An antibody against this site on topoisomerase II from Pseudomonadota faced a mixed chemical problem. Arginine and lysine side chains lay among exposed backbone groups and small hydrophobic patches, and any polar group stripped of water on binding needed a new partner.

The target sequence was: MNNKLPIQRIRFRLAIPAEKYLAYYQGNAKDIAVHSEDNRNVRFPASAIRQFLTHDGIFGRFEIQFDENNKLIGVSLID

The starting Fv was: VH: QVQLVQSGAEVKKPGASVKVSCKAFGYTFTNYLIHWVRQAPGQGLEWVGWINPNSGVTNYAQKFQGRVTMTRDTSISTAYMELSRLRSDDTAVYYCARESNGPNALDIWGQGTMVTVSS VL: DIQMTQSPSSVSASVGDRVTIACRASESVSDELNWYQQRPGKAPQLLIYAADSLQSGVPSRFSGSGSGTDFTLTINSLQPEDFATYYCQQVYHLGDTFGGGTKLEIK

This is the structural model for those sequences.
Amino acid sequence: MNNKLPIQRIRFRLAIPAEKYLAYYQGNAKDIAVHSEDNRNVRFPASAIRQFLTHDGIFGRFEIQFDENNKLIGVSLID
Amino acid sequence: QVQLVQSGAEVKKPGASVKVSCKAFGYTFTNYLIHWVRQAPGQGLEWVGWINPNSGVTNYAQKFQGRVTMTRDTSISTAYMELSRLRSDDTAVYYCARESNGPNALDIWGQGTMVTVSS
Amino acid sequence: DIQMTQSPSSVSASVGDRVTIACRASESVSDELNWYQQRPGKAPQLLIYAADSLQSGVPSRFSGSGSGTDFTLTINSLQPEDFATYYCQQVYHLGDTFGGGTKLEIK
């Protein structure tokens, strides 16, 4: 059958206070693991979401996009 | 067209401060981190830090902590880097650069600002 | 802080040669490794992001590989305009550290 994997879009919510985000980013474990809205486990580097960091932390509903080779290509705040 | 345009060259004496500006064109300024990277004459690239222009959150290299301040003015799409208590080994070209979303790569660079510190 | 070591520090090669430049991280940086080209007197330009993804507009003779701690940049069929200094940068750990650079000189 014909299928290359399409670009995958995975949605999840985050509620990470600033001090906890900085601890992830500064600690030994530089990846964040989340459980998506469609019940998948997803890991990505803490650095991938740093543009959403405020003085309060990182909050909201996000979408991560992966290409056909499972490379991270983008992150968006959607709500 | 997307570009970053920096302020002109500066000559400073030891102990002074310098403030370099970086104006963004052609994209939504608050959507991308701005980094500062310097290069002493004949030397490699040295990361100084980044600012999130939306929130004002900053992250500085340990070497510059306490001497560097990064700010922005979103009304004119401009980022600033101020380095205080200058010494001769701060002589360098200072670049601003935009970080791409997701991959964290510096995809747009300013032209550089030469800062010379001499007595 | 993480250390990024590039080797060699300089290399001379002829037009048409294949050149490989190495970058080694003191701890794993996953695939969060970028490569930049800096021509004399110019600002750096992004070549490769995420270890092996070619930036738009970059010639296909450039390629990147590696993961974890060991990375390479390869230039196939070296051209005169490739005379430049090349820098790796990790963006996985706080500090966004650059390598020391590799100067490529054309014979």
């Amino acid at each position: 059958m014909n299928n290359k994997l399409p670009i995958q879009r995975i949605r999840f919510r985050l509620a990470i206070p600033a001090e906890k985000y900085l601890a992830y980013y500064q600690g030994n474990a530089k990846d964040i693991a989340v459980h998506s809205e469609d019940n998948r486990n997803v890991r990505f580097p803490a650095s991938a979401i740093r543009q959403f960091l405020t003085h309060d932390g990182i909050f909201g509903r996000f979408e991560i996009q992966f290409d056909e080779n499972n490379k991270l290509i983008g992150v968006s705040l959607i709500d | 067209q997307v570009q970053l345009v920096q302020s002109g060259a500066e000559v400073k004496k030891p102990g002074a401060s310098v403030k370099v500006s970086c104006k963004a064109f052609g994209y939504t300024f608050t959507n991308y981190l701005i980094h500062w990277v310097r290069q002493a004459p004949g030397q490699g690239l040295e990361w100084v830090g980044w600012i999130n222009p939306n929130s004002g959150v900053t992250n500085y290299a340990q070497k510059f902590q306490g001497r560097v301040t990064m700010t922005r003015d979103t009304s004119i799409s401009t980022a600033y880097m101020e380095l205080s208590r200058l010494r001769s080994d701060d002589t360098a070209v200072y670049y601003c650069a935009r970080e791409s979303n997701g991959p964290n790569a510096l995809d747009i660079w300013g032209q550089g600002t030469m800062v010379t510190v001499s007595s | 802080d993480i250390q990024m070591t590039q080797s060699p520090s300089s290399v001379s090669a002829s037009v048409g040669d294949r050149v490989t430049i190495a970058c080694r991280a003191s701890e794993s940086v996953s695939d969060e490794l970028n490569w930049y080209q800096q021509r004399p007197g110019k600002a750096p330009q992004l070549l490769i992001y995420a270890a092996d993804s070619l930036q738009s507009g970059v010639p296909s003779r450039f390629s990147g590989s590696g993961s974890g701690t060991d990375f390479t940049l390869t230039i196939n069929s070296l051209q005169p305009e490739d005379f430049a200094t090349y820098y790796c940068q990790q963006v996985y750990h706080l500090g966004d550290t650059f390598g020391g650079g590799t100067k490529l000189e054309i014979k």

Nothing was measured; all structures and binding effects were computational predictions. Numbering is sequential along each chain, with antibody residues marked VH or VL and unmarked residues belonging to the target. Each mutant was made from the running best, initially the starting Fv.

The first mutation, VL D96Q, replaced a CDR-L3 aspartate that formed a salt bridge with target R50. Carrying it, the Fv was predicted to bind far worse than the running best. No reliable pose emerged, but glutamine is neutral and longer, so the loss of a well-placed charge was the likely cause.

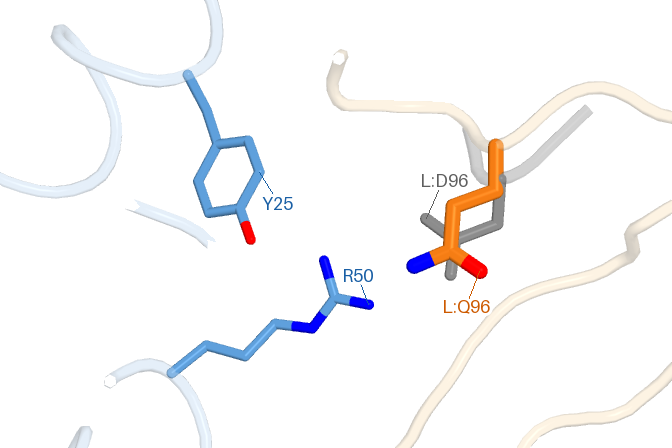
VL D96Q with target Y25 and R50, showing the old side chain in gray, the new in orange and target residues in blue. These views use one predicted model apiece and draw its polar contacts as dashes; the description keeps to bonds found in a majority of the models.

VH W50L/V57F altered two CDR-H2 residues, a tryptophan lying against R50 and a valine touching L53, T54 and H55. The pair seemed to diminish predicted affinity greatly, and the complex could not be modelled with confidence. Leucine may have left a gap, or phenylalanine may have crowded the target loop; the two effects could not be separated.

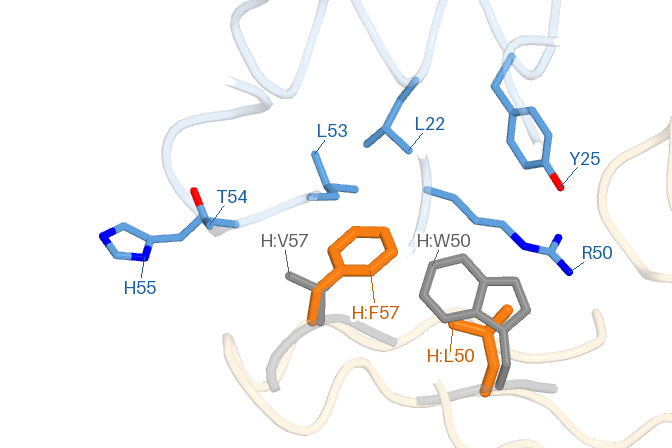
VH W50L/V57F with target L22, Y25, R50, L53, T54 and H55.

VH W50D put an acid in place of the ring that rested on R50. With this mutation, the complex was expected to form much less readily, and no dependable structure was obtained. An acid can pair with arginine, but small aspartate probably could not replace the broad aromatic face.

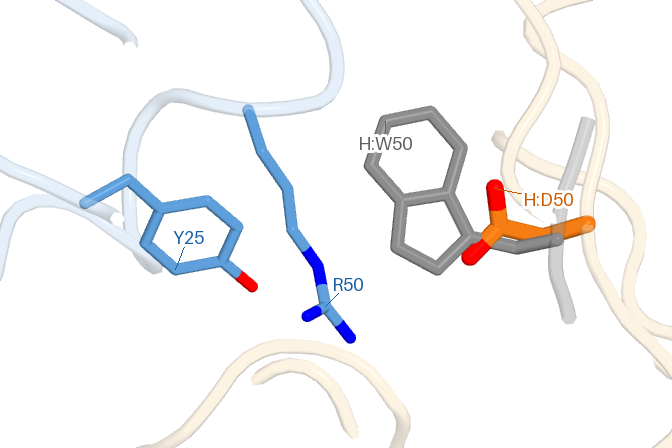
VH W50D beside target Y25 and R50.

VH S55N changed a CDR-H2 serine that hydrogen-bonded to the L53 backbone and touched T54. Computed against the running best, the outcome was flat, and serine stayed. Asparagine preserved the hydrogen bond, which perhaps sufficed, although the T54 contact and the bond from VH N52 to L53 disappeared.

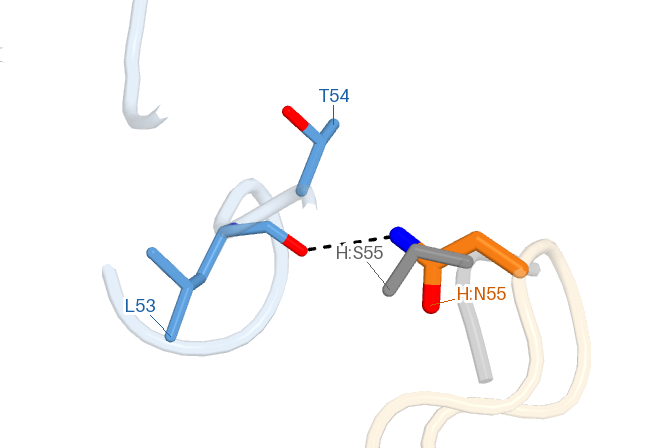
VH S55N beside target L53 and T54.

VH S55L gave the same neighbour of L53 and T54 a hydrocarbon side chain. The prediction was that binding went down. Leucine touched T54 but made no hydrogen bond, and VH V57 lost contact with L53. Together with the asparagine mutant, this suggested that the backbone bond mattered more here than packing against T54.

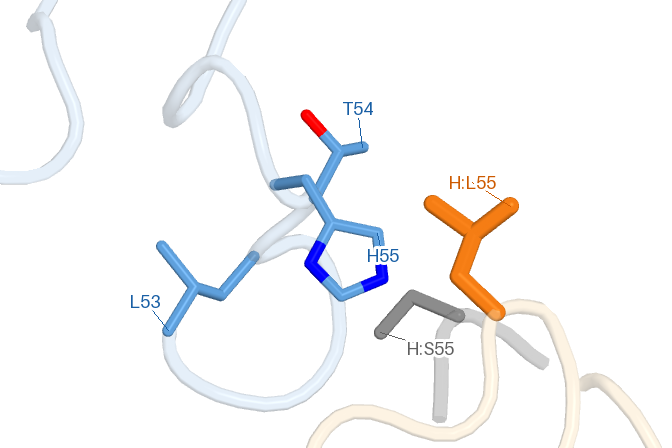
VH S55L with target L53, T54 and H55.

VH W50E exchanged the tryptophan against R50 for the longer acid. Carrying glutamate, the Fv was predicted to bind far worse, with no trustworthy pose. All three replacements tried here removed the aromatic ring, whose face plausibly suited arginine through cation–π attraction.

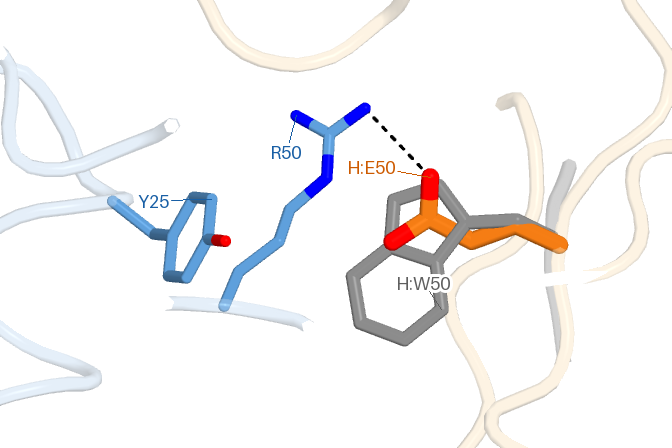
VH W50E beside target Y25 and R50.

VH G102S added a side chain to a CDR-H3 glycine that only grazed A48, L72, G74 and V75. It seemed to leave predicted affinity intact and was not retained. Serine hydrogen-bonded to the A48 backbone and touched G74, while VL E32 lost contact with P45. That loss, or the cost of desolvating a hydroxyl, may have cancelled the gain.

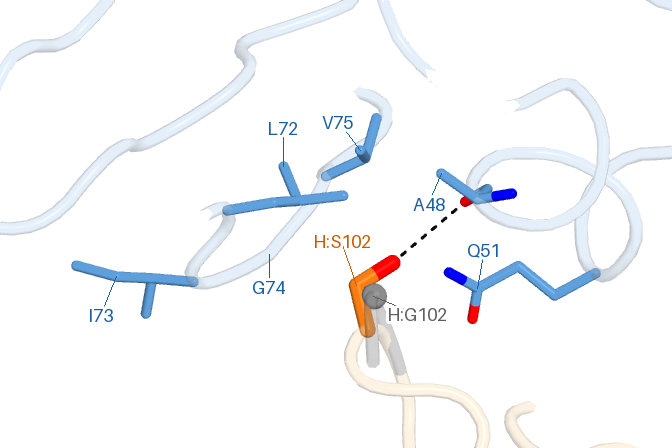
VH G102S with target A48, Q51 and L72 through V75.

VH G56E replaced a CDR-H2 glycine in marginal contact with H55. With this mutation, the complex was expected to form as readily as before, and glycine remained. Glutamate likewise only brushed H55, apparently finding no partner for its charge.

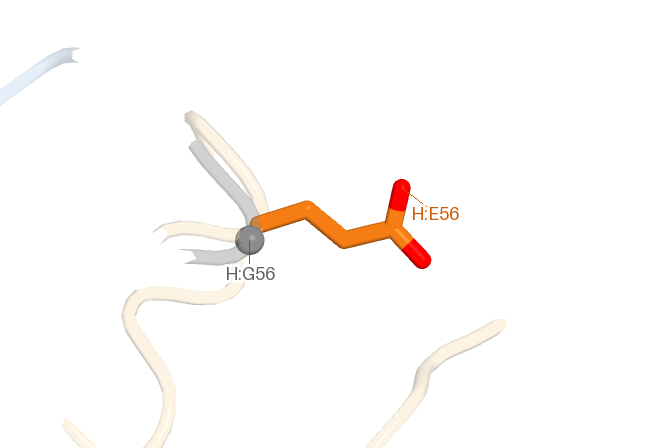
VH G56E, with no target residue near enough to draw.

VH D107I removed a CDR-H3 aspartate that had no persistent target contact. The computed outcome was flat for binding, and the mutation was set aside. Isoleucine also stayed clear of the target, which probably explained the indifference, although VH N104 gained contact with R50.

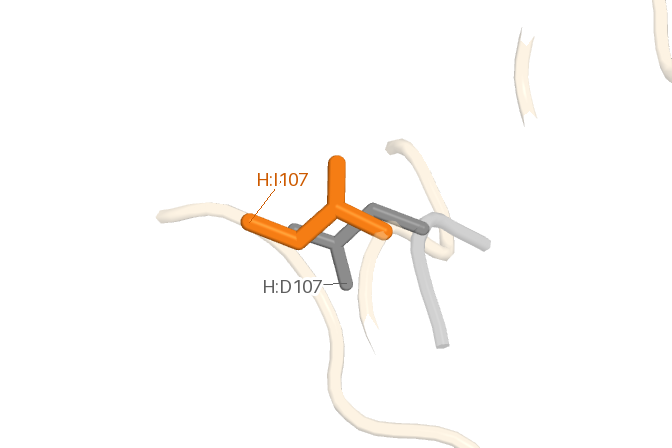
VH D107I, with no target residue within drawing range.

VH G102A placed a methyl group on the glycine that skirted A48, L72, G74 and V75. Here the prediction was that binding went up, and the mutant became the running best. Alanine packed against A48, though VH N101 lost its hydrogen bond to Q51. The methyl probably filled a small space without serine's desolvation cost.

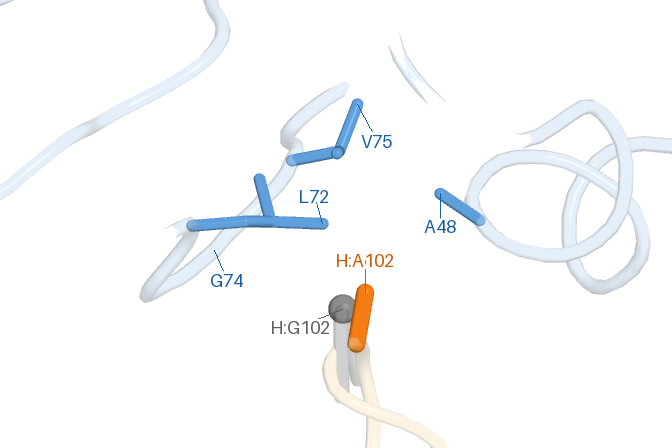
VH G102A with target A48, L72, G74 and V75.

VL L94W enlarged a CDR-L3 leucine that touched Y25. Carrying tryptophan, the Fv was predicted to bind better, and this mutation was also kept. The ring reached both Y25 and Q26, while VH W50 gained packing and a hydrogen bond with Y25. The benefit plausibly came from both chains closing around this target helix.

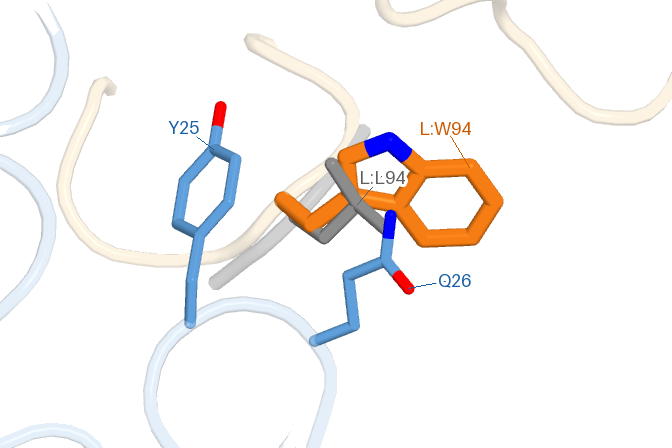
VL L94W beside target Y25 and Q26.

VH V57S/P103L changed the valine against L53, T54 and H55 together with a CDR-H3 proline against I73. The combination seemed to diminish predicted affinity sharply and gave no credible pose. Lost nonpolar packing or an altered CDR-H3 shape could have been responsible, but neither mutation was tested alone.

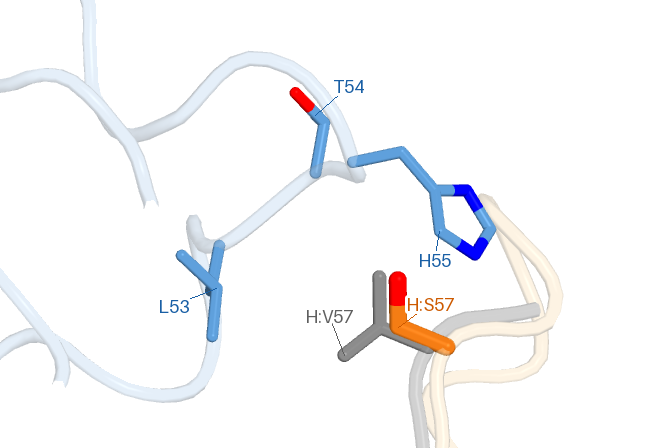
VH V57S laid onto the earlier design's pose, with target L53, T54 and H55.

VH E99T/VL D52S replaced two acids, one in CDR-H3 paired with R50 and one in CDR-L2 paired with K71. With both mutations, the complex was expected to form much less readily. Threonine scarcely reached R50, serine made a hydrogen bond to K71, and packing against I73 and K30 was reduced. Gains elsewhere, including a salt bridge from VL D31 to K71, apparently could not repay the two lost ion pairs, whose separate contributions remained unknown.

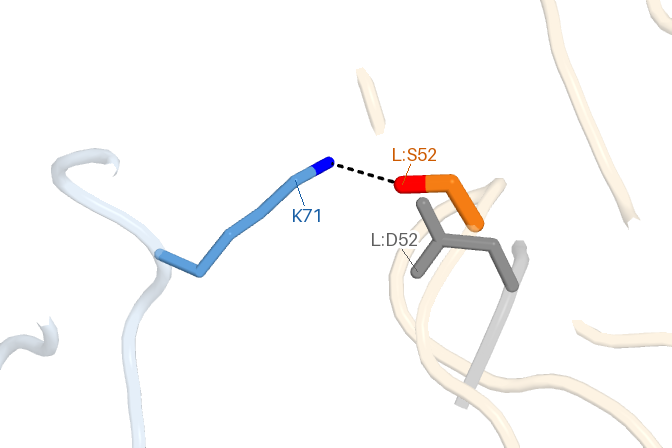
VL D52S beside target K71.

VL D31Y replaced a CDR-L1 aspartate that, in the running best, lay just within reach of K71. Computed against that design, the outcome was flat, and aspartate stayed. Tyrosine packed against K71 and VL S53 gained a hydrogen bond to it, apparently an even trade for the charge.

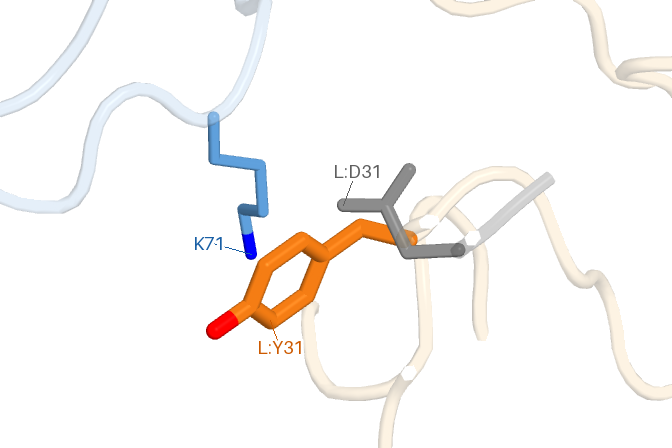
VL D31Y beside target K71.

VH N59S/E99D shortened both a CDR-H2 asparagine that grazed L22, Y25 and Q26 and the glutamate paired with R50. The prediction was that binding rose, and both mutations entered the running best. Serine only brushed Y25, while aspartate preserved the salt bridge. VH N101 regained its bond to Q51, and VH N104 packed against R50. The shorter acid may have seated CDR-H3 more closely, but neither mutation could be credited alone.

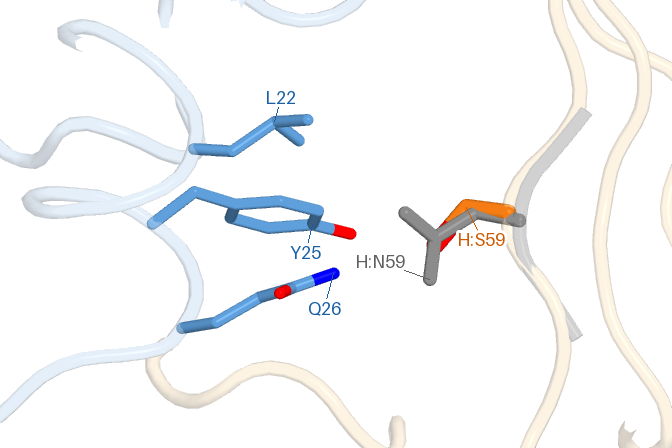
VH N59S with target L22, Y25 and Q26.

VH N101P replaced the CDR-H3 asparagine that both touched and hydrogen-bonded to Q51. Carrying proline, the Fv was predicted to bind worse. Contact with Q51 survived without the bond, VH A102 shifted from A48 to G74 and V75, and VH P103 left I73. Proline probably reshaped the loop besides removing a polar partner.

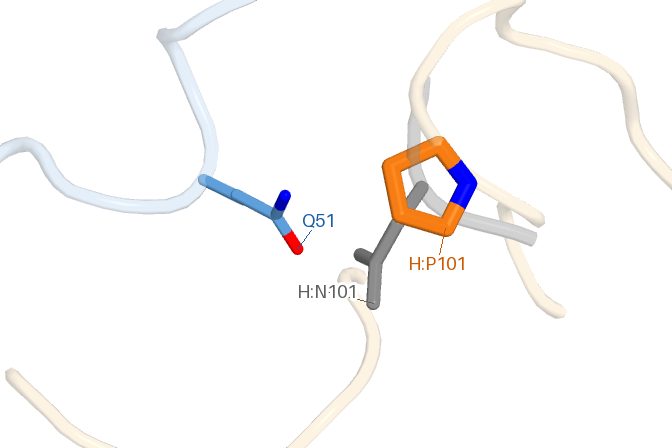
VH N101P beside target Q51.

VH N104I changed the CDR-H3 asparagine that bonded to the S47 backbone and lay against R50. It seemed to diminish predicted affinity greatly. Isoleucine touched both residues but lost the hydrogen bond. Contacts from VH L33 to R50 and VH A102 to A48 also vanished, as did the bond from VH N52 to L53, suggesting that the amide had helped position the wider interface.

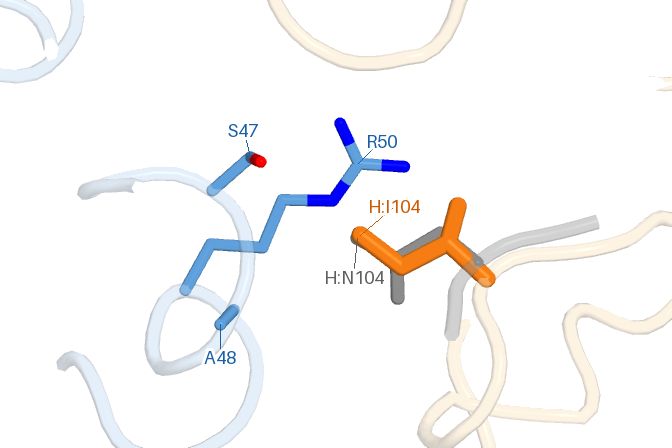
VH N104I with target S47, A48 and R50.

The best design overall combined VH N59S/E99D/G102A with VL L94W. Its interface was modelled confidently, and it was predicted to bind far better than the starting Fv.

Its sequence was: VH: QVQLVQSGAEVKKPGASVKVSCKAFGYTFTNYLIHWVRQAPGQGLEWVGWINPNSGVTSYAQKFQGRVTMTRDTSISTAYMELSRLRSDDTAVYYCARDSNAPNALDIWGQGTMVTVSS VL: DIQMTQSPSSVSASVGDRVTIACRASESVSDELNWYQQRPGKAPQLLIYAADSLQSGVPSRFSGSGSGTDFTLTINSLQPEDFATYYCQQVYHWGDTFGGGTKLEIK

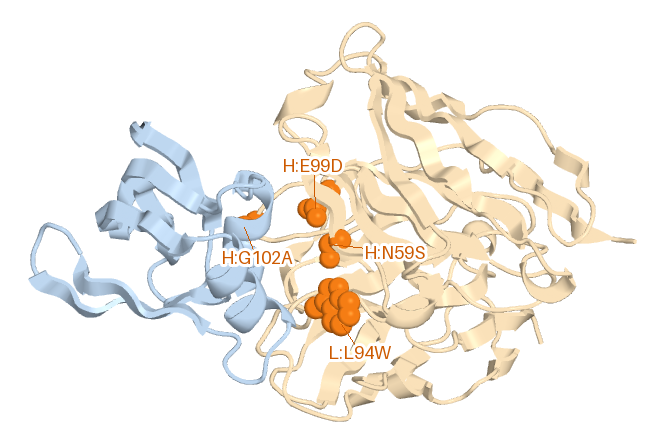
The final complex, with the target pale blue, the Fv pale orange and side chains differing from the start as orange spheres.

The predictions favored a binder that surrounded target R50 with acids at VL 96 and VH 99 and an aromatic face at VH 50, where an additional acid was no substitute. They favored hydrogen-bonding side chains at VH 55 and VH 104 for the target backbone, and at VH 101 for Q51; nonpolar replacements at these positions weakened modelled binding even when packing survived. Added nonpolar surface helped where it suited the space, with alanine at VH 102 against A48 and tryptophan at VL 94 against Y25 and Q26.

Support for serine at VH 59 with the shorter acid at VH 99, and for keeping VH V57, VH P103 and VL D52, came only from paired mutations. The changes tried at VH 56, VH 107 and VL 31 made little predicted difference. Above all, the predictions favored keeping the charged and aromatic partners of R50 and avoiding any trade of a well-placed hydrogen bond for hydrophobic bulk.